Engineer: The target is a bacterial DUF2442 domain-containing protein, possibly just one domain of it: MLRGQLPTSALAKSVAFDDSMMHVTLIDGRVISVPILWFPLLRDATSEQRKKYEIGGGGISLHWEDIDEDISVAGLMAGADMNSL

The starting nanobody, numbered sequentially rather than by an antibody scheme, is: QVQLQESGGGLVQAGGSLRLSCAASGRTFSLDSMGWFRQAPGKEREFVAAIILSDGRTYDADSVKGRFAISRDNAKNTVYLQMNSLKPEDTAVYYCAAVQPLEDSSISGFIVYWGQGTQVTVSS

In silico complex, binder last:
């Protein structure tokens, strides 16, 4: 559930992909899962391109140099209510 | 703002069919994609299917491939989920989702709008 404010530990530790979803693991153990299709550059990327990411700012951002994709972890949390009921 | 209205849920026997509808209103010109998620009691919300509004490409989860099909009516900003060969495992609340990209082009982001959900119950 998106609660209207982000925890201080909303920092990415790793990213994994399955066939339809991107799973971003945070340093506090939570996992944000969003459809790959929501990101046009990742949508059209190969599996190898998707795996080549860098975590910036100590976990604030995700960067894919080969496809020029940049994702804000805070923006990801604010835009996706994956655990809300 | 975007508002979503789902319809078409209900009770159906295993092997049967239902068609869900999701009508979008408001600032719909800003949407990139629309789709469906579902949530069964005690489980996390899971992706079902989505359509890219600009080119009509569709995506579906492995669990529904070949049984469910998403489509759209461009004139009405409406997407449909045709559900065939329904199984008891498909029982869930189905939520429509619409995705608006954020205007900051240097950092990818978006707003997701959710509908209120429509119950689908598949009896054996």
């Amino acid at each position: 559930m998106l609660r209207g404010q982000l925890p201080t530990s909303a920092l990415a530790k790793s990213v994994a992909f399955d066939d339809s979803m991107m799973h971003v693991t945070l340093i506090d153990g939570r996992v944000i899962s969003v459809p790959i299709l929501w990101f046009p550059l990742l949508r059209d990327a190969t599996s190898e391109q998707r795996k080549k990411y860098e975590i910036g700012g100590g976990g604030i951002s995700l960067h894919w140099e080969d496809i020029d994709e940049d994702i804000s972890v805070a923006g990801l949390m604010a835009g996706a209510d994956m655990n809300s009921l | 703002q975007v508002q979503l209205q789902e319809s078409g849920g209900g009770l159906v026997q295993a092997g049967g069919s239902l068609r869900l509808s999701c009508a979008a209103s408001g600032r719909t010109f800003s949407l990139d994609s629309m789709g469906w998620f579902r949530q069964a009691p005690g489980k996390e919300r899971e992706f079902v299917a989505a359509i890219i509004l600009s080119d009509g490409r569709t995506y579906d989860a492995d669990s529904v491939k070949g049984r469910f099909a998403i489509s759209r009516d461009n004139a009405k900003n409406t997407v449909y989920l045709q559900m065939n060969s329904l199984k008891p495992e498909d029982t869930a609340v189905y939520y429509c989702a619409a995705v608006q990209p954020l205007e900051d082009s240097s950092i990818s982001g978006f707003i997701v709008y959710w509908g209120q959900g429509t119950q689908v119950t598949v009896s054996s």

Analyst: The structures, and every verdict on whether binding rises, falls or holds, are computed rather than measured.

Engineer: What does Val99Tyr + Ser106Val, in the binder's CDR3, do?

Analyst: It comes out behind the starting design in the prediction. Tyr99 still packs against the target's Trp38 and adds a hydrogen bond to its backbone, while Val106 loses serine's faint touch on target Asp70. Despite gains elsewhere, binder Phe37 leaves Trp38, and binder Ser108 loses its hydrogen bonds to target Glu69 and Asp70. The larger side chains may displace the loop. The start remains the reference, the best design so far.

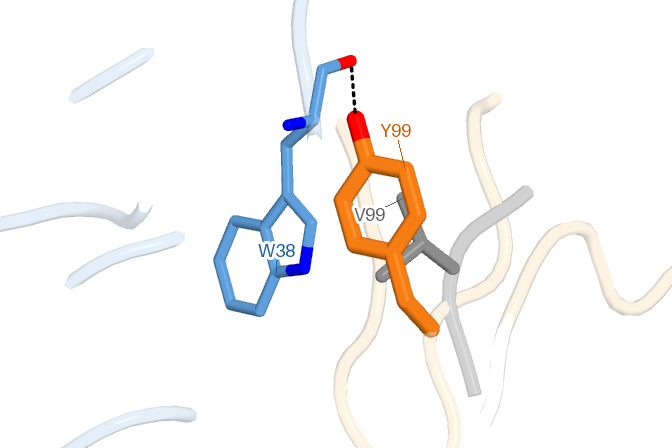
Val99Tyr beside target Trp38, with the old side chain gray, the new one orange and target residues blue. These views use one predicted model apiece and draw its polar contacts as dashes; only those that persist from model to model count as bonds in the text.

Engineer: And Val99Phe + Ile107Arg?

Analyst: This also falls behind in the prediction. Phe99 keeps the contact with target Trp38, but Arg107 gives up isoleucine's packing on target Ile71 and Ser72 and only grazes Asp70. The backbone hydrogen bond between binder Ser108 and Asp70 disappears too, suggesting that this stretch of CDR3 sits less snugly.

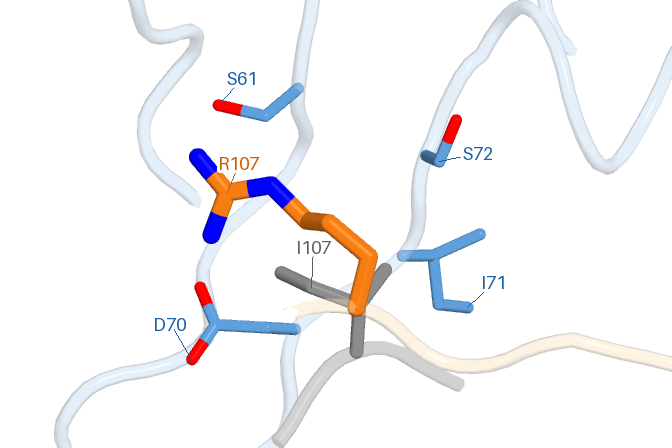
Ile107Arg with target Ser61, Asp70, Ile71 and Ser72.

Engineer: What about Arg57Leu + Tyr59His in CDR2?

Analyst: The prediction puts it far behind, with no reliable placement on the target. In the reference, Arg57 forms a salt bridge with target Asp44, despite the like charge of nearby Arg43, and Tyr59 lies against target Leu37 and Arg43. Leucine cannot form that bridge and histidine offers a smaller ring, so either loss could matter.

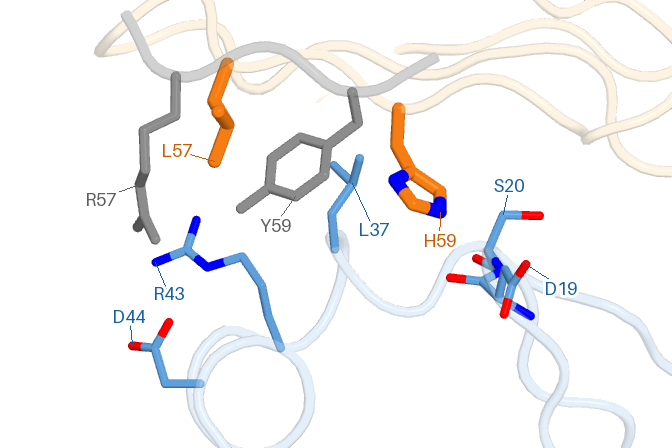
Arg57Leu + Tyr59His with target Leu37, Arg43 and Asp44.

Engineer: How does Ile52Val + Ser106Gly fare?

Analyst: It comes out ahead in the prediction and becomes the reference. In CDR2, Val52 keeps isoleucine's contact with target Arg43 but no longer reaches Leu37. Gly106 brushes target Asp70 just as serine did. The contacts don't explain the gain. Smaller residues may ease the fit, but neither substitution can be credited alone.

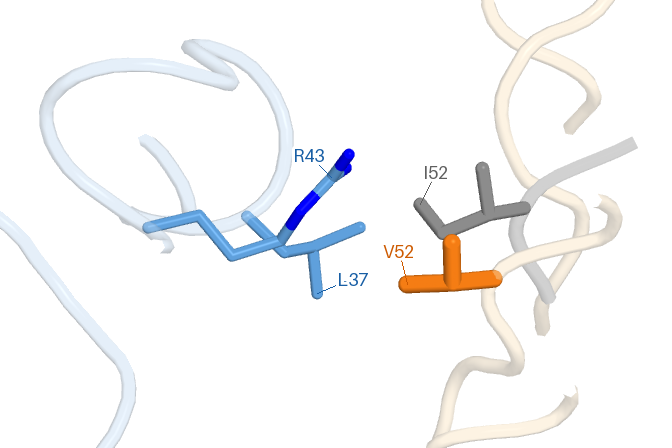
Ile52Val beside target Leu37 and Arg43.

Engineer: With those carried forward, what comes of Arg57Tyr + Ser108Gly?

Analyst: It lands far behind in the prediction, and the binder's position is uncertain. Tyrosine cannot replace Arg57's salt bridge to target Asp44. Ser108 rested on target Phe39, hydrogen-bonded to Glu69 and paired backbone to backbone with Asp70. Glycine removes its hydroxyl and may loosen that backbone, so both CDR2 and CDR3 could suffer.

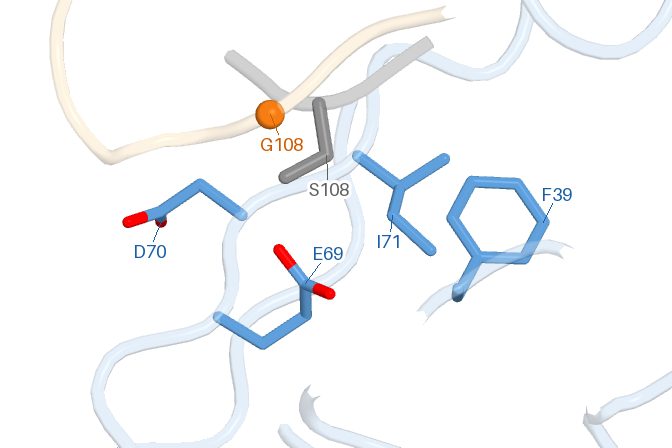
Ser108Gly, overlaid on the earlier design's pose, with target Phe39, Glu69, Asp70 and Ile71.

Engineer: Suppose CDR3 takes Ile107Lys + Ser108Arg.

Analyst: That comes out behind in the prediction. Lys107 lies against target Ser61, Asp70 and Ser72 but leaves Ile71. Arg108 makes a salt bridge with target Glu69 and backbone hydrogen bonds with Asp70 and Ser72, while losing Phe39. The charges suit this acidic stretch, but perhaps don't repay the lost hydrophobic packing.

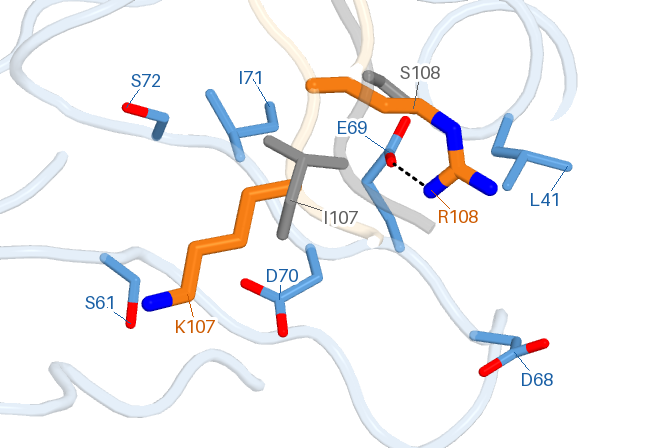
Ile107Lys + Ser108Arg along target Asp68 to Ser72.

Engineer: What happens with Ser33Tyr + Ser108Asn?

Analyst: The pair trails far behind in the prediction, without a trustworthy pose. Ser33, in CDR1, only skimmed target Leu37 and Trp38, and there may be no room for a ring. Asparagine can hydrogen-bond, but might fit less well than Ser108 beside target Phe39 and Glu69.

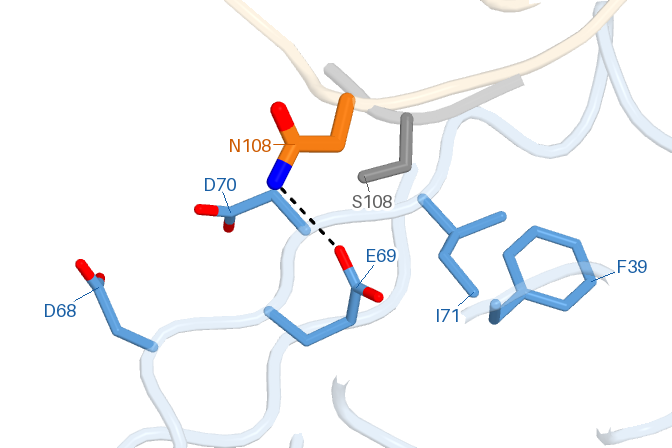
Ser108Asn with target Phe39, Glu69 and Asp70.

Engineer: And Ser33Asp + Phe110Glu?

Analyst: Far behind again in the prediction, with no dependable docking. Phe110, in CDR3, packed against target Trp38, Phe39 and Gly79. Glutamate puts a charge on that nonpolar patch, and Asp33 brings another near Leu37 and Trp38. Shielding those charges from water would probably be costly.

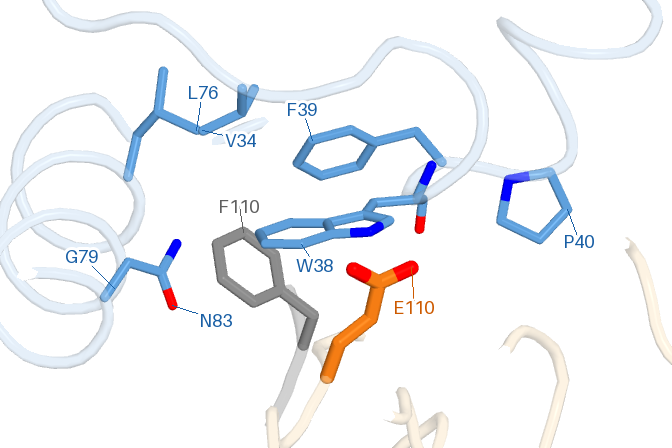
Phe110Glu, overlaid on the earlier design's pose, with target Trp38, Phe39 and Gly79.

Engineer: Where does Asp32Gly + Phe110Leu land?

Analyst: It comes out far behind in the prediction, and the complex is unresolved. Gly32 removes CDR1's salt bridge to target Arg43. Leu110 stays hydrophobic but lacks the broad ring that met target Trp38 and Phe39. Position 110 may need an aromatic shape, though the missing bridge could also account for the result.

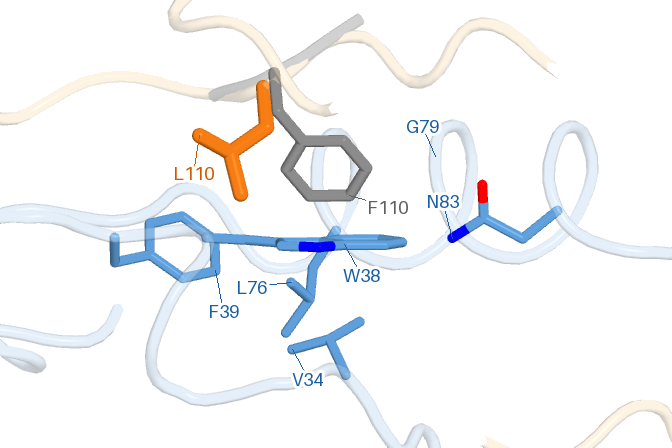
Phe110Leu, overlaid on the earlier design's pose, with target Trp38, Phe39 and Gly79.

Engineer: What about Gly109Met + Val112Thr in CDR3?

Analyst: The prediction leaves it far behind. Met109 makes no lasting contact, where glycine just touched target Phe39. Val112 packed on target Trp38, whereas Thr112 merely grazes Trp38, Gly79 and Met82. Threonine has valine's shape with a hydroxyl in place of a methyl, which plausibly suits this nonpolar surface less well.

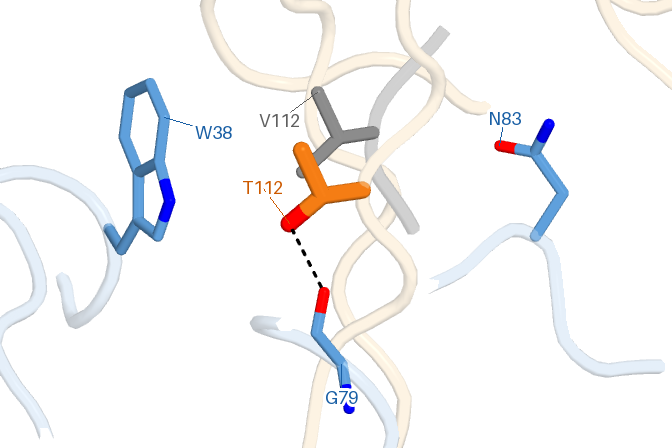
Val112Thr with target Trp38, Gly79 and Asn83.

Engineer: How about Val99Pro + Gly106Arg?

Analyst: This finishes far behind in the prediction. Pro99 still meets target Trp38, and Arg106 loses only glycine's light touch on target Asp70, so the contacts say little about why. Proline lacks a backbone NH and restricts the chain, which could distort the base of CDR3.

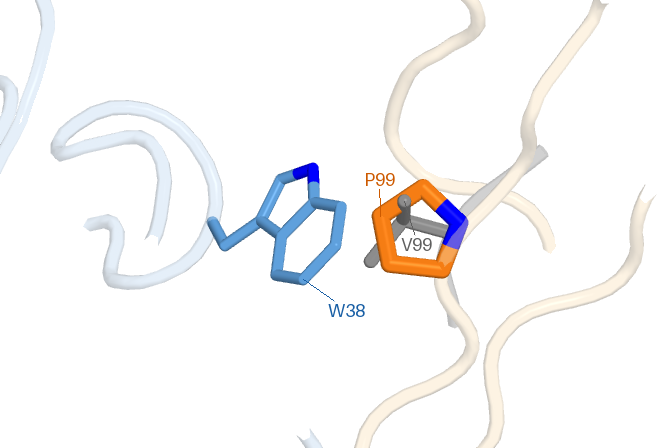
Val99Pro beside target Trp38.

Engineer: What does Ile107Lys + Gly109Gln give?

Analyst: It comes out about level in the prediction, so the reference stays. Lys107 trades packing on target Ile71 for packing and a salt bridge with Asp70, keeping Ser72. Gln109 loses the slight contact with target Phe39. Elsewhere, binder Phe110 reaches target Leu76, and binder Arg45 hydrogen-bonds to the backbone of target Met82. Gains and losses seem to cancel.

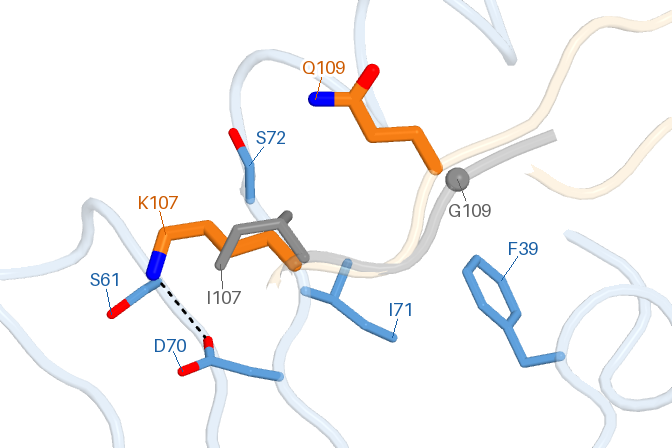
Ile107Lys + Gly109Gln with target Phe39, Asp70, Ile71 and Ser72.

Engineer: And Val99Leu + Ile107Phe?

Analyst: The prediction places it behind. Leu99 stays on target Trp38. Phe107 keeps target Ile71 and Ser72 and adds Ser61 and Asp70, while binder Phe110 gains target Leu76. Those broader contacts don't explain the decline. Both original residues branch close to the backbone, which may help hold the loop's shape.

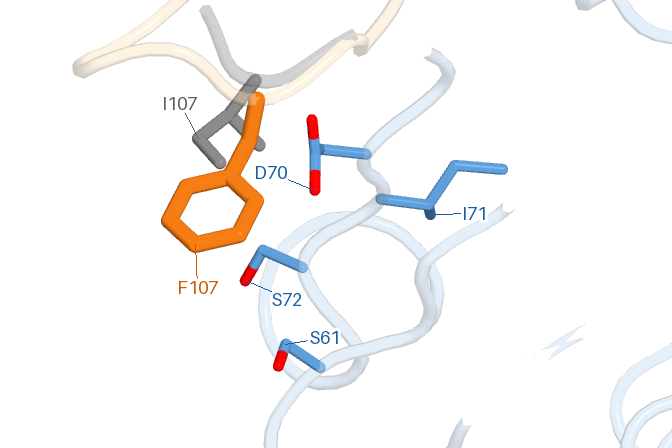
Ile107Phe with target Ser61, Asp70, Ile71 and Ser72.

Engineer: What is the result for Asp32Asn + Ser108Gly?

Analyst: It drops far behind in the prediction, with no settled binding mode. Asn32 resembles aspartate in size but lacks the charge that paired with target Arg43. Gly108 again removes serine's side chain from beside target Phe39 and Glu69. The two effects can't be separated here.

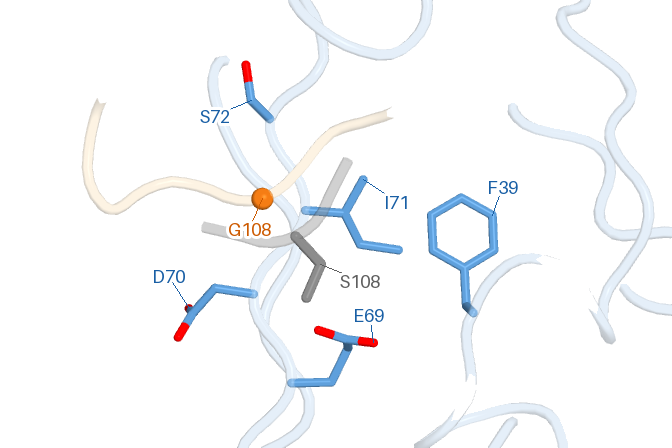
Ser108Gly with target Phe39, Glu69 and Asp70.

Engineer: How does Ile107Tyr + Ser108Ile do?

Analyst: Far behind in the prediction, and the binder can't be placed with confidence. Tyrosine is bulkier than the isoleucine that lay on target Ile71 and Ser72. Ile108 has no side-chain hydrogen bond to offer target Glu69, and its branching might crowd the backbone pairing with Asp70.

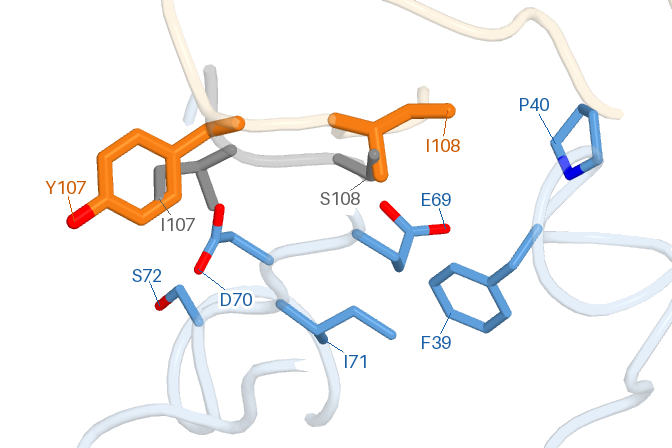
Ile107Tyr + Ser108Ile with target Phe39 and Glu69 to Ser72.

Engineer: Back in CDR2, what about Val52Leu + Tyr59Gln?

Analyst: That comes out far behind in the prediction, lacking a credible pose. Gln59 removes the aromatic face that covered target Leu37 and Arg43. Leu52 branches farther out than valine or the original isoleucine, so it may fit differently against Arg43.

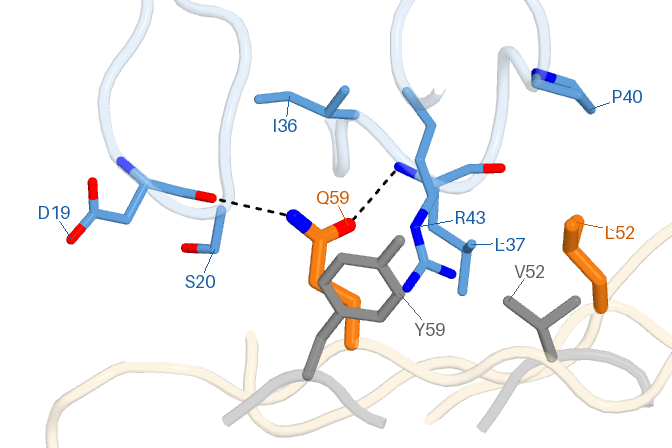
Val52Leu + Tyr59Gln with target Leu37, Pro40 and Arg43.

Engineer: What do Gln100Thr + Glu103Arg, both in CDR3, do?

Analyst: They come out ahead in the prediction, giving a new reference. Neither old residue had a stable contact with the target, and Thr100 has none either. Arg103, however, forms salt bridges with target Asp68 and Glu69 and a hydrogen bond to Asp68's backbone. Binder Pro101 also settles on target Pro40. Reversing the charge near an acidic stretch, without sacrificing packing, is the likely benefit, though Thr100 may contribute through loop shape.

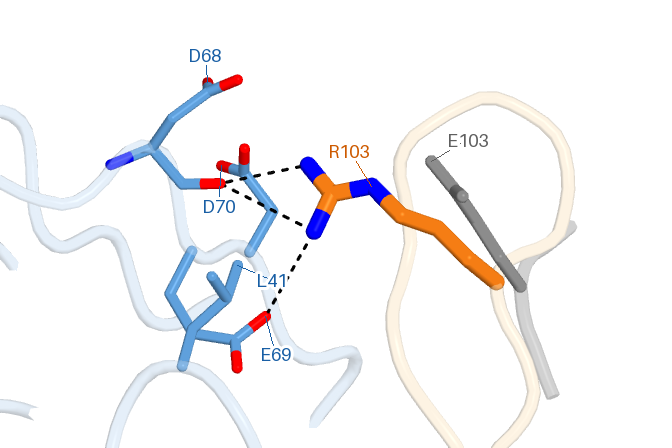
Glu103Arg with target Leu41, Asp68, Glu69 and Asp70.

Engineer: On top of those, what about Gly106Val + Ser108Asn?

Analyst: The prediction has it far behind. Val106 brushes target Asp70 as glycine did, and binder Ile107 now packs there. Asn108 keeps the hydrogen bonds to target Glu69 and Asp70 but loses Phe39. Binder Arg103 also loses its bonds to Asp68 and Glu69, suggesting that these substitutions disturb the loop beyond their own positions.

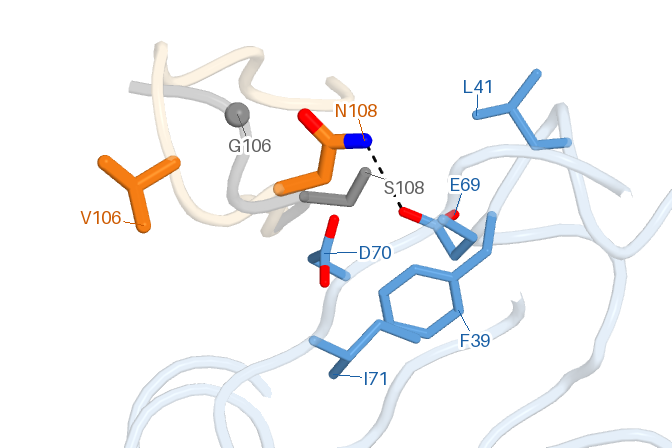
Gly106Val + Ser108Asn with target Phe39, Glu69 and Asp70.

Engineer: And Val52Lys + Ser108Glu?

Analyst: It ends up far behind in the prediction, with no convincing arrangement of the complex. Lys52 puts a positive charge where valine packed on target Arg43, and Glu108 puts a negative one where serine bonded to target Glu69 and Asp70. Repulsion is plausible at both sites.

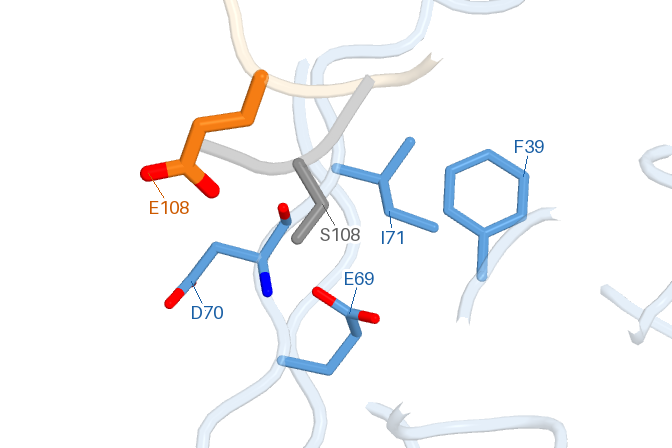
Ser108Glu, overlaid on the earlier design's pose, with target Phe39, Glu69 and Asp70.

Engineer: Which design is best overall?

Analyst: The one carrying Ile52Val + Gln100Thr + Glu103Arg + Ser106Gly. It comes out far ahead of the start in the prediction, with a confidently modelled interface. Its sequence is: QVQLQESGGGLVQAGGSLRLSCAASGRTFSLDSMGWFRQAPGKEREFVAAIVLSDGRTYDADSVKGRFAISRDNAKNTVYLQMNSLKPEDTAVYYCAAVTPLRDSGISGFIVYWGQGTQVTVSS

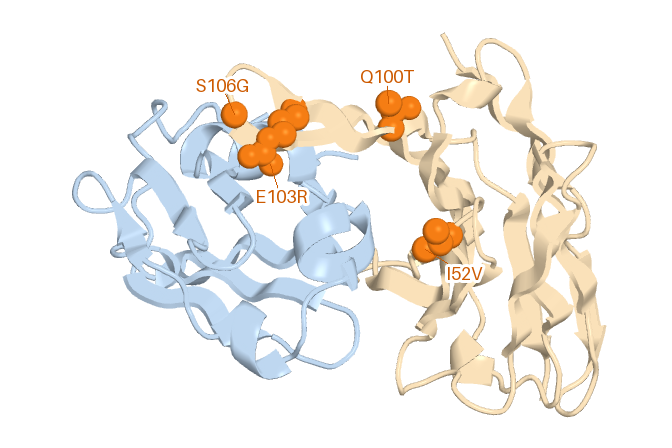
The whole final complex, with the target pale blue, the binder pale orange and side chains that differ from the start as orange spheres.

Engineer: So what does this target want from a binder?

Analyst: The predictions favor nonpolar cover for the target's Leu37, Trp38 and Phe39, with matched charges on either side. Every step paired substitutions, so preferences at single positions are inferences.

In the binder, that means aromatic Phe110 and compact Val99 and Val112 against target Trp38, with Ala50 and aromatic Tyr59 on Leu37. Framework Phe37 and Phe47 extend the cover to target Pro35. On one side, acidic Asp32 and small, hydrophobic Val52 meet target Arg43, while basic Arg57 pairs with Asp44. On the other, basic Arg103 meets target Asp68 and Glu69. Ser108 combines a small hydroxyl side chain with backbone pairing to target Asp70, and every step replacing it falls behind. Glycine appears to suit position 106, and isoleucine 107, although lysine there holds level alongside Gln109.

The predictions argue against polar or charged groups on the Trp38 patch, like charges facing Arg43 or Glu69, giving up the salt bridges, and extra bulk at binder positions 33, 99 and 106. They also give no reason to pursue added contacts that cost the existing fit of CDR3.